A nanobody against a DUF1364 protein

The surface this nanobody covers is a largely polar patch of helices and loops on a DUF1364 domain-containing protein from Pseudomonadota. All structures and effects on binding here are computed, not measured.

Target: MNPKLRQSARGRECTLRLAGACNRNPETTVLCHVKTGGMGRKCPDTAAFFGCSDCHSIYDRADSRWMDYGQDYLAAQALRALVETHEIWKTEGLLNA

Starting nanobody: QVQLVESGGGLVQAGGSLRLSCAASGRTDIINLMGWFRQAQGKEREFVATIIPVSDKTYYTNSVKGRFTISRDDATNTVYLQMNSLKPEDTAIYYCAASRSVSLRRLPDPSLYQYWGQGTQVTVSS

The two are predicted to dock like this:
């Protein structure tokens, strides 16, 4: 996998943007992999989005605030964030290199 | 701490060319956006061009498209602005700028950029 996908999250606006929790601080943004269940599968870097530190912690369920959103909402937002992140990668030529 | 140093400015005839350089030093690992602004006498600082280091994607203000080219040398953390077909209205102090953040909607906004060079004068005579 091209390591530039992980690097591309640096300094980016969060694409997950959870209402009430997103800190909107691009300096905290990392590449956040989509969860596909507890089967131990490794998601490729393309199955990911840009998440600020608060959104990332909530999505990974390391922050108990995830309970306020619920699994269905978080999954829906992660799908939207994935699509937005892919549009950024496409625009910058990071997917078709 | 990031330091930016511009060079390559000078006096040139209309229709001529110049190449500006901006060398970045210090904590260059935190730089996620680099670009050029310019300021003519008595005017506000104006966006010229920017480049995103991770992708080399470039953006330009409309008045320089097709005439100016921004590029980057990753090995030396140096950004260049090749300025062709220069016009008297391109006369300005050109500033190198860098940011820890990438916001595509705010590329023209000087407040997005935390680091600035001292500027280099470009004068285009008719």
């Amino acid at each position: 996998m091209n390591p530039k996908l992980r690097q591309s999250a640096r300094g980016r606006e969060c694409t997950l943007r959870l209402a009430g929790a997103c800190n909107r601080n691009p300096e905290t943004t990392v590449l956040c992999h989509v969860k596909t269940g507890g089967m131990g599968r490794k998601c490729p870097d393309t199955a990911a989005f840009f998440g600020c530190s608060d959104c990332h912690s909530i999505y990974d369920r390391a922050d108990s605030r995830w309970m306020d959103y619920g699994q269905d909402y978080l999954a829906a937002q992660a799908l939207r964030a994935l699509v937005e992140t892919h549009e950024i990668w496409k625009t910058e030529g990071l997917l078709n290199a | 701490q990031v330091q930016l140093v511009e060079s390559g400015g000078g006096l040139v005839q209309a229709g001529g060319s110049l190449r500006l350089s901006c060398a970045a030093s210090g904590r260059t690992d935190i730089i996620n956006l680099m670009g050029w602004f310019r300021q003519a006498q008595g005017k506000e600082r104006e966006f010229v061009a920017t480049i995103i280091p991770v992708s080399d994607k470039t953006y330009y203000t409309n008045s320089v498209k097709g005439r100016f080219t921004i590029s980057r040398d990753d090995a030396t953390n140096t950004v260049y602005l090749q300025m062709n077909s220069l016009k008297p209205e391109d006369t300005a102090i050109y500033y190198c700028a860098a940011s820890r953040s990438v916001s595509l909607r705010r590329l023209p906004d000087p407040s997005l950029y935390q680091y600035w060079g001292q500027g280099t004068q470009v004068t285009v005579s008719s």

Numbering is sequential along each chain, not by an antibody scheme. The nanobody's CDR1 meets the target's Arg10, while CDR2 spans helical Lys4, Gln7, Ser8 and Glu92, plus loop residue Leu94. CDR3 follows the target's Gly11–Glu13 loop and reaches Pro26 and Glu27. Every mutation is in the binder, and each design is compared with the parent, the best design so far.

Problem: Binder Ser103 hydrogen-bonds to target Glu13. What does S103T do?

Solution: It gives a poorer predicted binder, with no reliable pose. Threonine keeps the hydroxyl, but branching next to the backbone may spoil its aim.

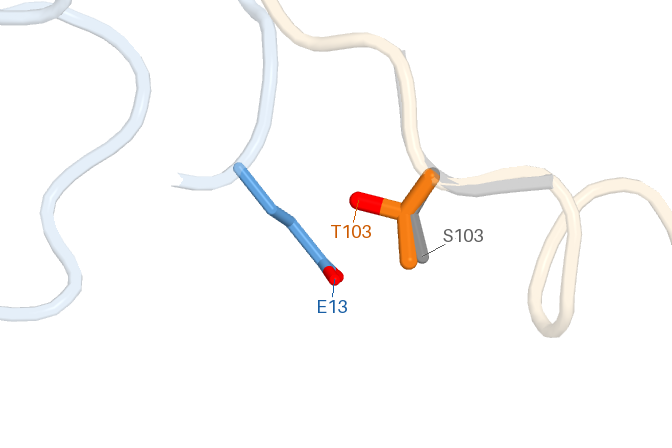
S103T overlaid on the parent's pose near Glu13, with the old side chain gray, the new one orange and target residues blue. Each close-up shows one of several predicted models, with close polar atoms joined by dashes; the text goes by what most predictions agree on, which may be fewer bonds.

Problem: Binder Val102 rests against target Arg12 and makes a backbone-to-backbone hydrogen bond with Gly11. How does V102R fare?

Solution: This design is a far poorer predicted binder and cannot be placed with confidence. A long, positive side chain probably sits badly beside the target's own arginines.

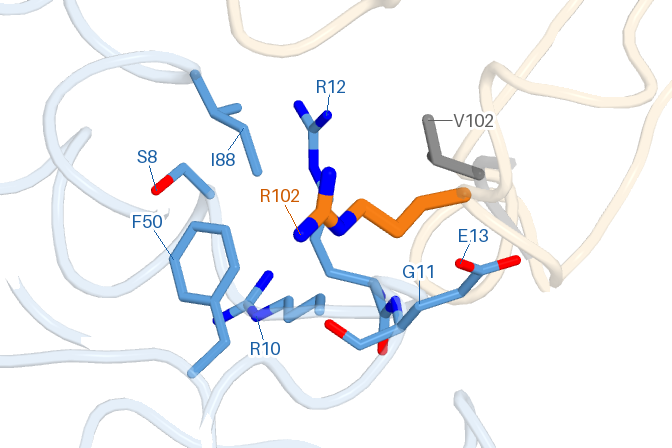
V102R on the parent's pose, near target Arg10, Gly11, Arg12 and Glu13.

Problem: Binder Val54 touches target Lys4, Gln7 and Ser8, Arg100 forms a salt bridge with Glu27, and Ser101 contacts Pro26. What follows from V54L, R100Y and S101T?

Solution: A poorer predicted binder results, its position uncertain. Tyrosine cannot keep the salt bridge, a plausible cost, though any of the mutations could contribute.

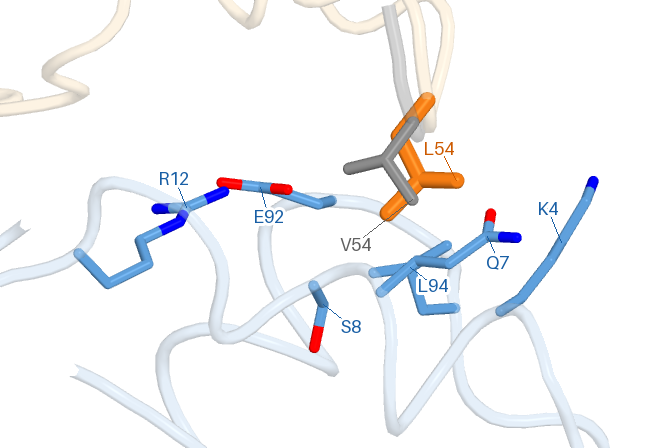
V54L with target Lys4, Gln7 and Ser8.

Problem: Binder Asn32 lies against target Arg10, Val102 against Arg12, and Ser103 bonds to Glu13. What about N32Y, V102D and S103V?

Solution: Together they make a far poorer predicted binder with no dependable pose. Valine lacks the hydroxyl that bonded to Glu13, and aspartate replaces a nonpolar contact, but the effects cannot be separated.

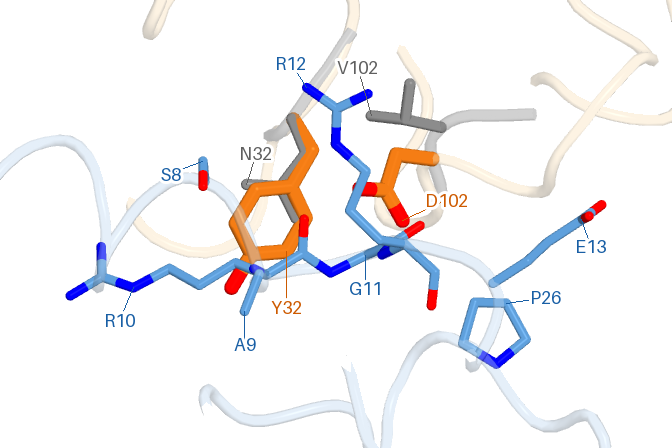
V102D and N32Y on the parent's pose, along target Arg10 to Glu13.

Problem: V54D, R100Y and V102G alter the binder's contacts with the target's first helix, Glu27 and Arg12, respectively. What is the effect?

Solution: The design is a far poorer predicted binder, and its docking is unresolved. Giving up two nonpolar side chains and a salt bridge probably removes too much support.

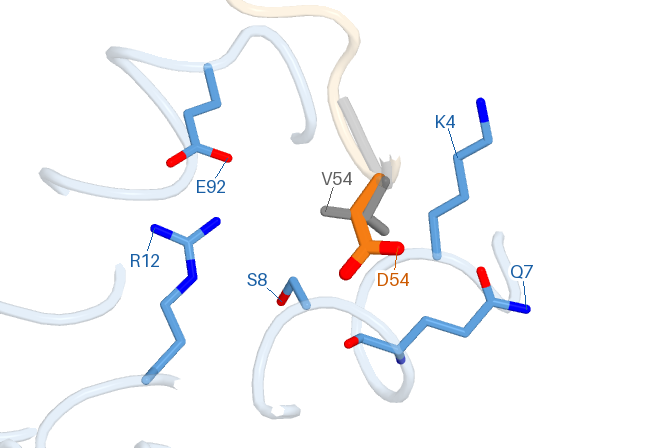
V54D on the parent's pose, near target Lys4, Gln7 and Ser8.

Problem: Binder Leu33 has no steady target contact, while Val102 meets target Gly11 and Arg12. How do L33A and V102I compare with the parent?

Solution: The pair yields a poorer predicted binder without a trustworthy pose. Isoleucine is a mild change, and trimming Leu33 might weaken the binder's loop support, but neither is tested alone.

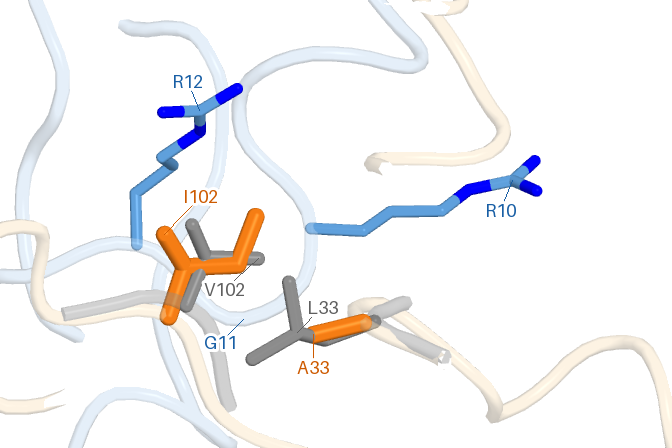
V102I and L33A on the parent's pose, with target Arg10, Gly11 and Arg12.

Problem: Binder Ile52 only grazes target Arg12 and Glu92. Does I52L matter?

Solution: Yes, it is a poorer predicted binder, with uncertain placement. Such faint contacts do not explain the loss, though isoleucine's shape may help organize CDR2.

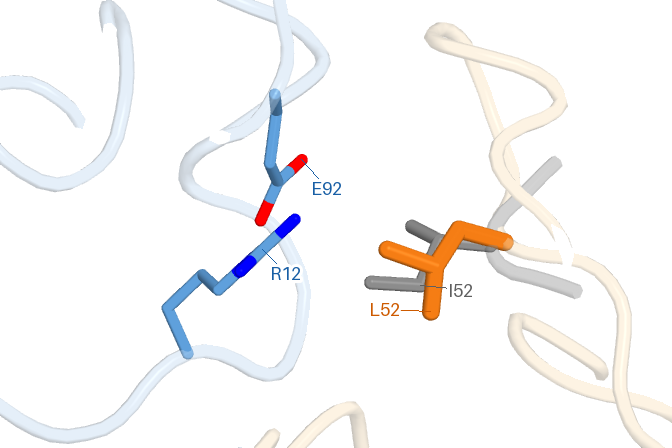
I52L with target Arg12 and Glu92.

Problem: Binder Asp29 makes no lasting target contact, Ser101 touches target Pro26, and Ser103 bonds to Glu13. What do D29Q, S101F and S103Y bring?

Solution: The result is a far better predicted binder and becomes the parent, with all three mutations. Phe101 covers target Pro26 and Glu27, Tyr103 lies against Glu13 and Pro26, and Gln29 brushes Arg10. Aromatic rings pair well with proline, so the broader contact plausibly outweighs the lost hydrogen bond, although individual shares are unclear.

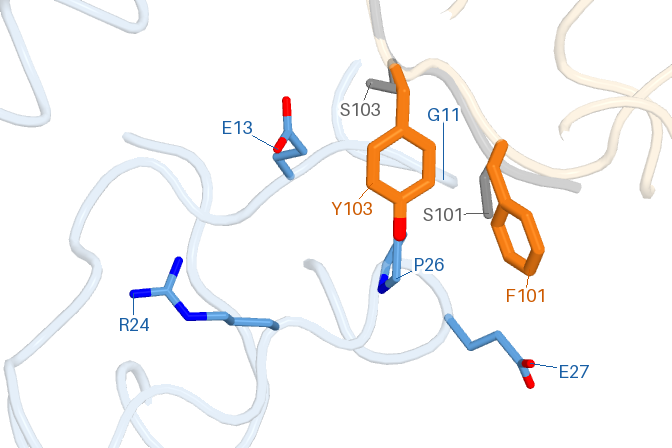
S101F and S103Y with target Glu13, Pro26 and Glu27.

Problem: Binder Ser55 hydrogen-bonds to target Glu92 and nestles against it and Leu94. What happens with S55R?

Solution: Arginine makes this a far poorer predicted binder, lacking a settled pose. Its charge complements Glu92, but it may be too large for the space.

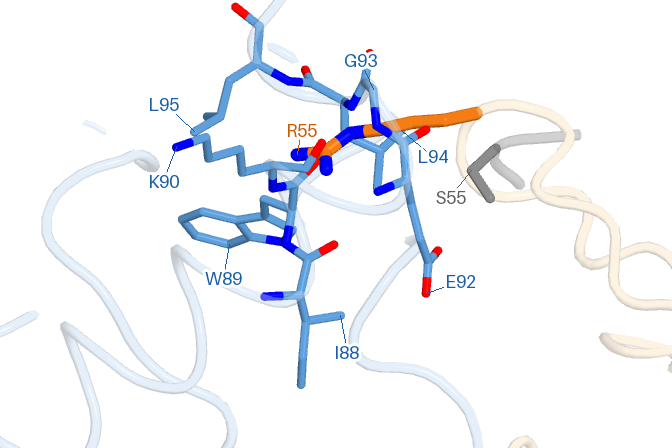
S55R on the parent's pose, near target Ile88, Glu92 and Leu94.

Problem: S55Q changes the same binder serine beside target Glu92 and Leu94. How does it fare?

Solution: It too is a far poorer predicted binder that cannot be reliably placed. Glutamine is neutral and can hydrogen-bond, so length seems a likelier obstacle than charge.

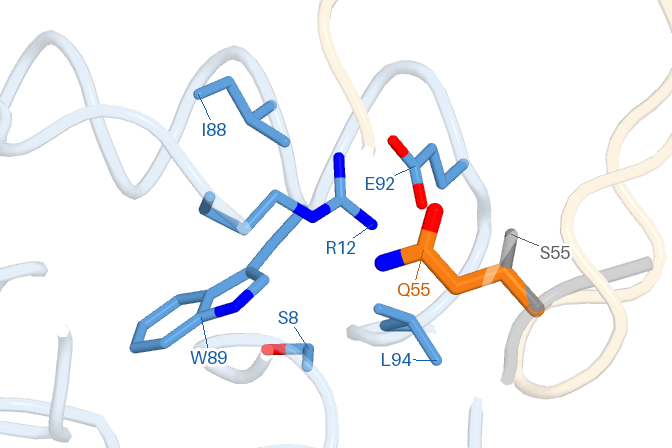
S55Q on the parent's pose, near target Arg12, Glu92 and Leu94.

Problem: Binder Asn32 contacts target Arg10, and Val102 contacts Gly11 and Arg12. What comes of N32Q with V102D?

Solution: Out comes a far poorer predicted binder, with no clear pose. Nearby arginines do not guarantee a welcome for aspartate: position 102 may need nonpolar contact, though the longer Gln32 could share the blame.

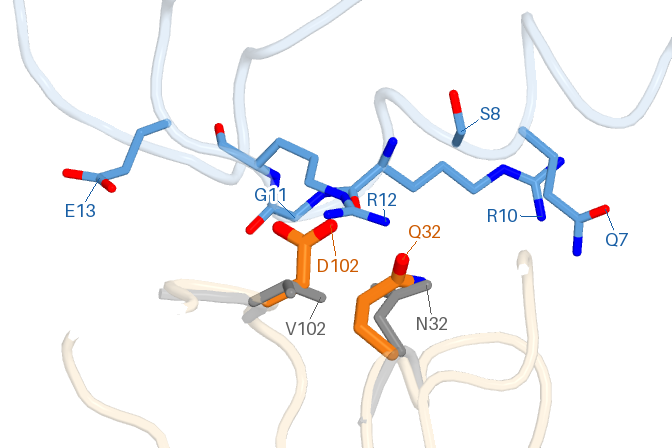
V102D and N32Q on the parent's pose, near target Arg10, Gly11 and Arg12.

Problem: Binder Phe101 covers target Pro26 and Glu27. What does F101S, a return to the starting residue, do?

Solution: The reversion is a far poorer predicted binder, and its pose is uncertain. This single mutation shows that the parent depends on Phe101, probably for surface that serine cannot cover.

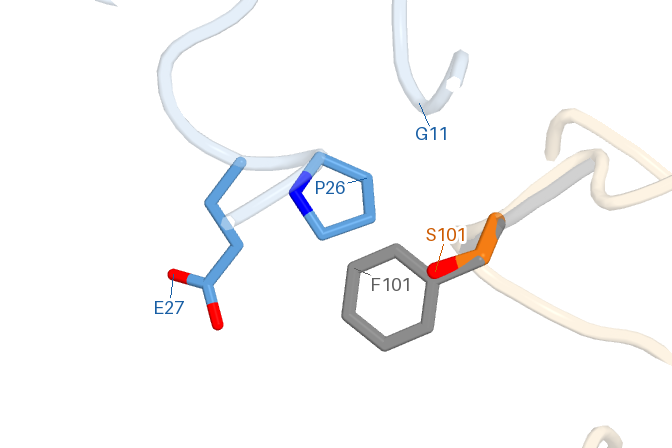
F101S on the parent's pose, with target Gly11, Pro26 and Glu27.

Problem: Binder Pro108, in CDR3, has no steady contact with the target. What is the effect of P108G?

Solution: This is a better predicted binder, so it becomes the parent. Gly108 makes no steady contact either, but binder Leu104 now meets target Ile88. A freer backbone may let the loop settle into this hydrophobic pairing.

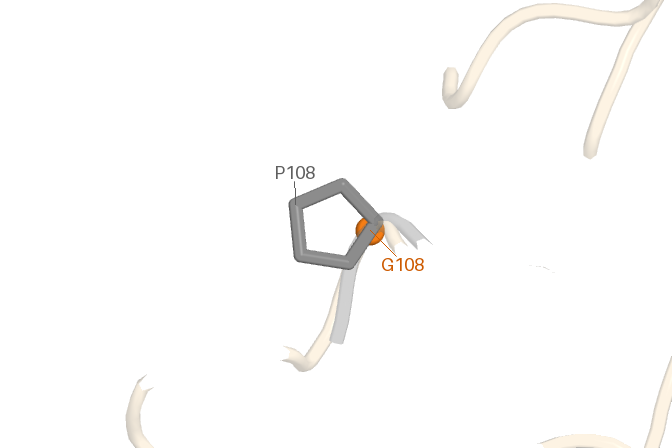
P108G, with no target residue close enough to be drawn.

Problem: Binder Asn32 touches target Arg10, and Ser55 bonds to Glu92. How do N32I and S55K perform?

Solution: They produce a far poorer predicted binder, whose placement is unresolved. Lysine fits the pattern of long side chains faring badly at 55, but losing the polar Asn32 may also count.

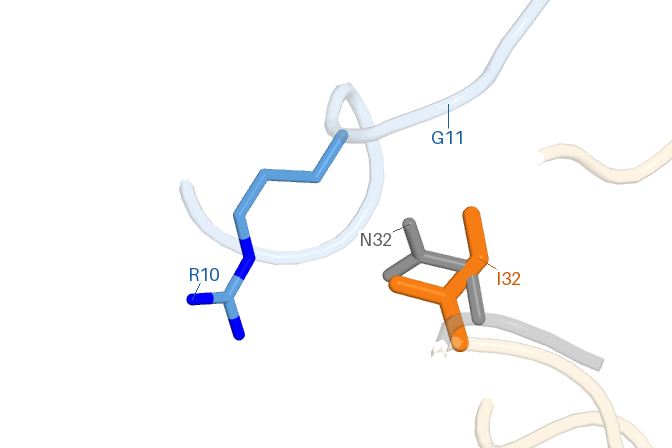
N32I on the parent's pose, beside target Arg10 and Gly11.

Problem: Binder Val102 meets target Gly11 and Arg12, while Arg105 makes no steady contact. What do V102I and R105L do?

Solution: A better predicted binder emerges, and both mutations pass into the new parent. Ile102 keeps the backbone bond to Gly11 and the contact with Arg12, and Leu105 gains no steady partner, so the contacts do not explain the improvement. V102I also appeared in a poorer design, suggesting that the accompanying mutation or the parent matters.

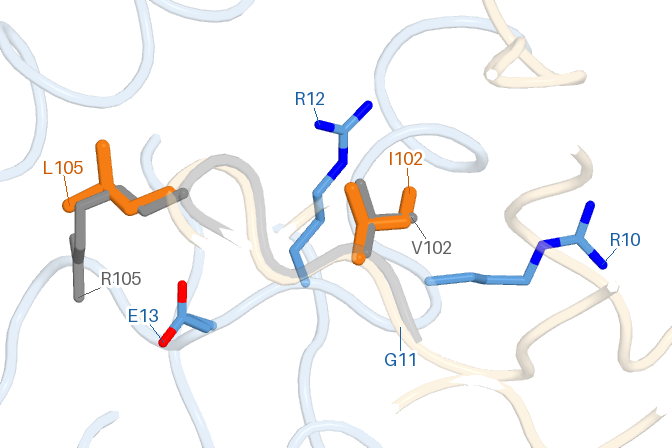
V102I and R105L, with target Arg10 to Glu13.

Problem: Binder Gln29 skims target Arg10, Arg100 pairs with Glu27, and Phe101 covers Pro26 and Glu27. What follows from Q29T, R100E and F101K?

Solution: This design is a far poorer predicted binder, without a credible pose. Glu100 would face a like charge at Glu27, and lysine removes the aromatic ring, so both are likely costs.

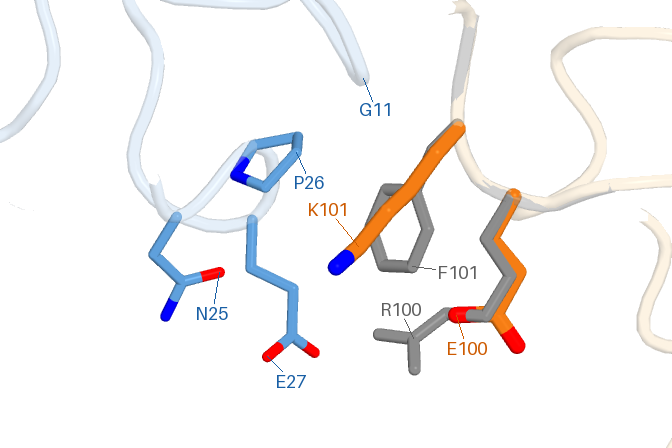
R100E and F101K on the parent's pose, near target Pro26 and Glu27.

The best design overall carries D29Q, S101F, V102I, S103Y, R105L and P108G. It is a far better predicted binder than the start, and its interface is modelled with confidence.

Final nanobody: QVQLVESGGGLVQAGGSLRLSCAASGRTQIINLMGWFRQAQGKEREFVATIIPVSDKTYYTNSVKGRFTISRDDATNTVYLQMNSLKPEDTAIYYCAASRFIYLLRLGDPSLYQYWGQGTQVTVSS

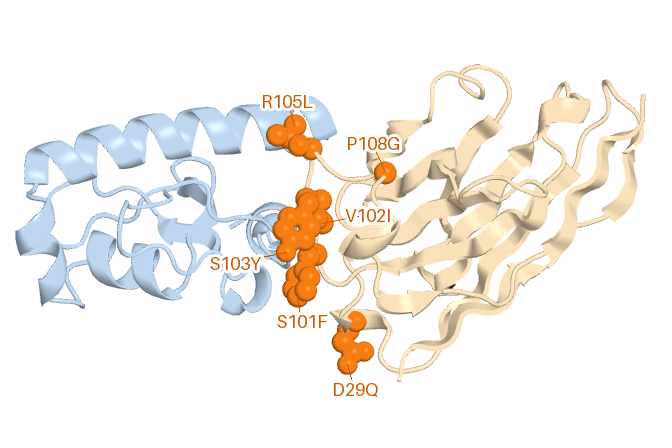
The final complex, with the target pale blue, the binder pale orange and side chains that differ from the start as orange spheres.

On this target, the predictions favor aromatic rings at binder positions 101 and 103 around target Pro26, with the firmest evidence for Phe101. They favor a branched nonpolar residue at 102, against Arg12 with its backbone bonded to Gly11, and glycine at 108, which accompanies Leu104's contact with Ile88. In CDR2, they favor keeping Ile52 and a small Ser55 bonded to target Glu92, which binder Lys57 also touches.

The best model also retains Arg100 paired with target Glu27, Asn32 against Arg10, and Val54 against Gln7 and Ser8 with a backbone hydrogen bond to Lys4, though these binder residues are only ever mutated alongside others. The predictions argue against long side chains at 55, charge at 102 and losing the ring at 101.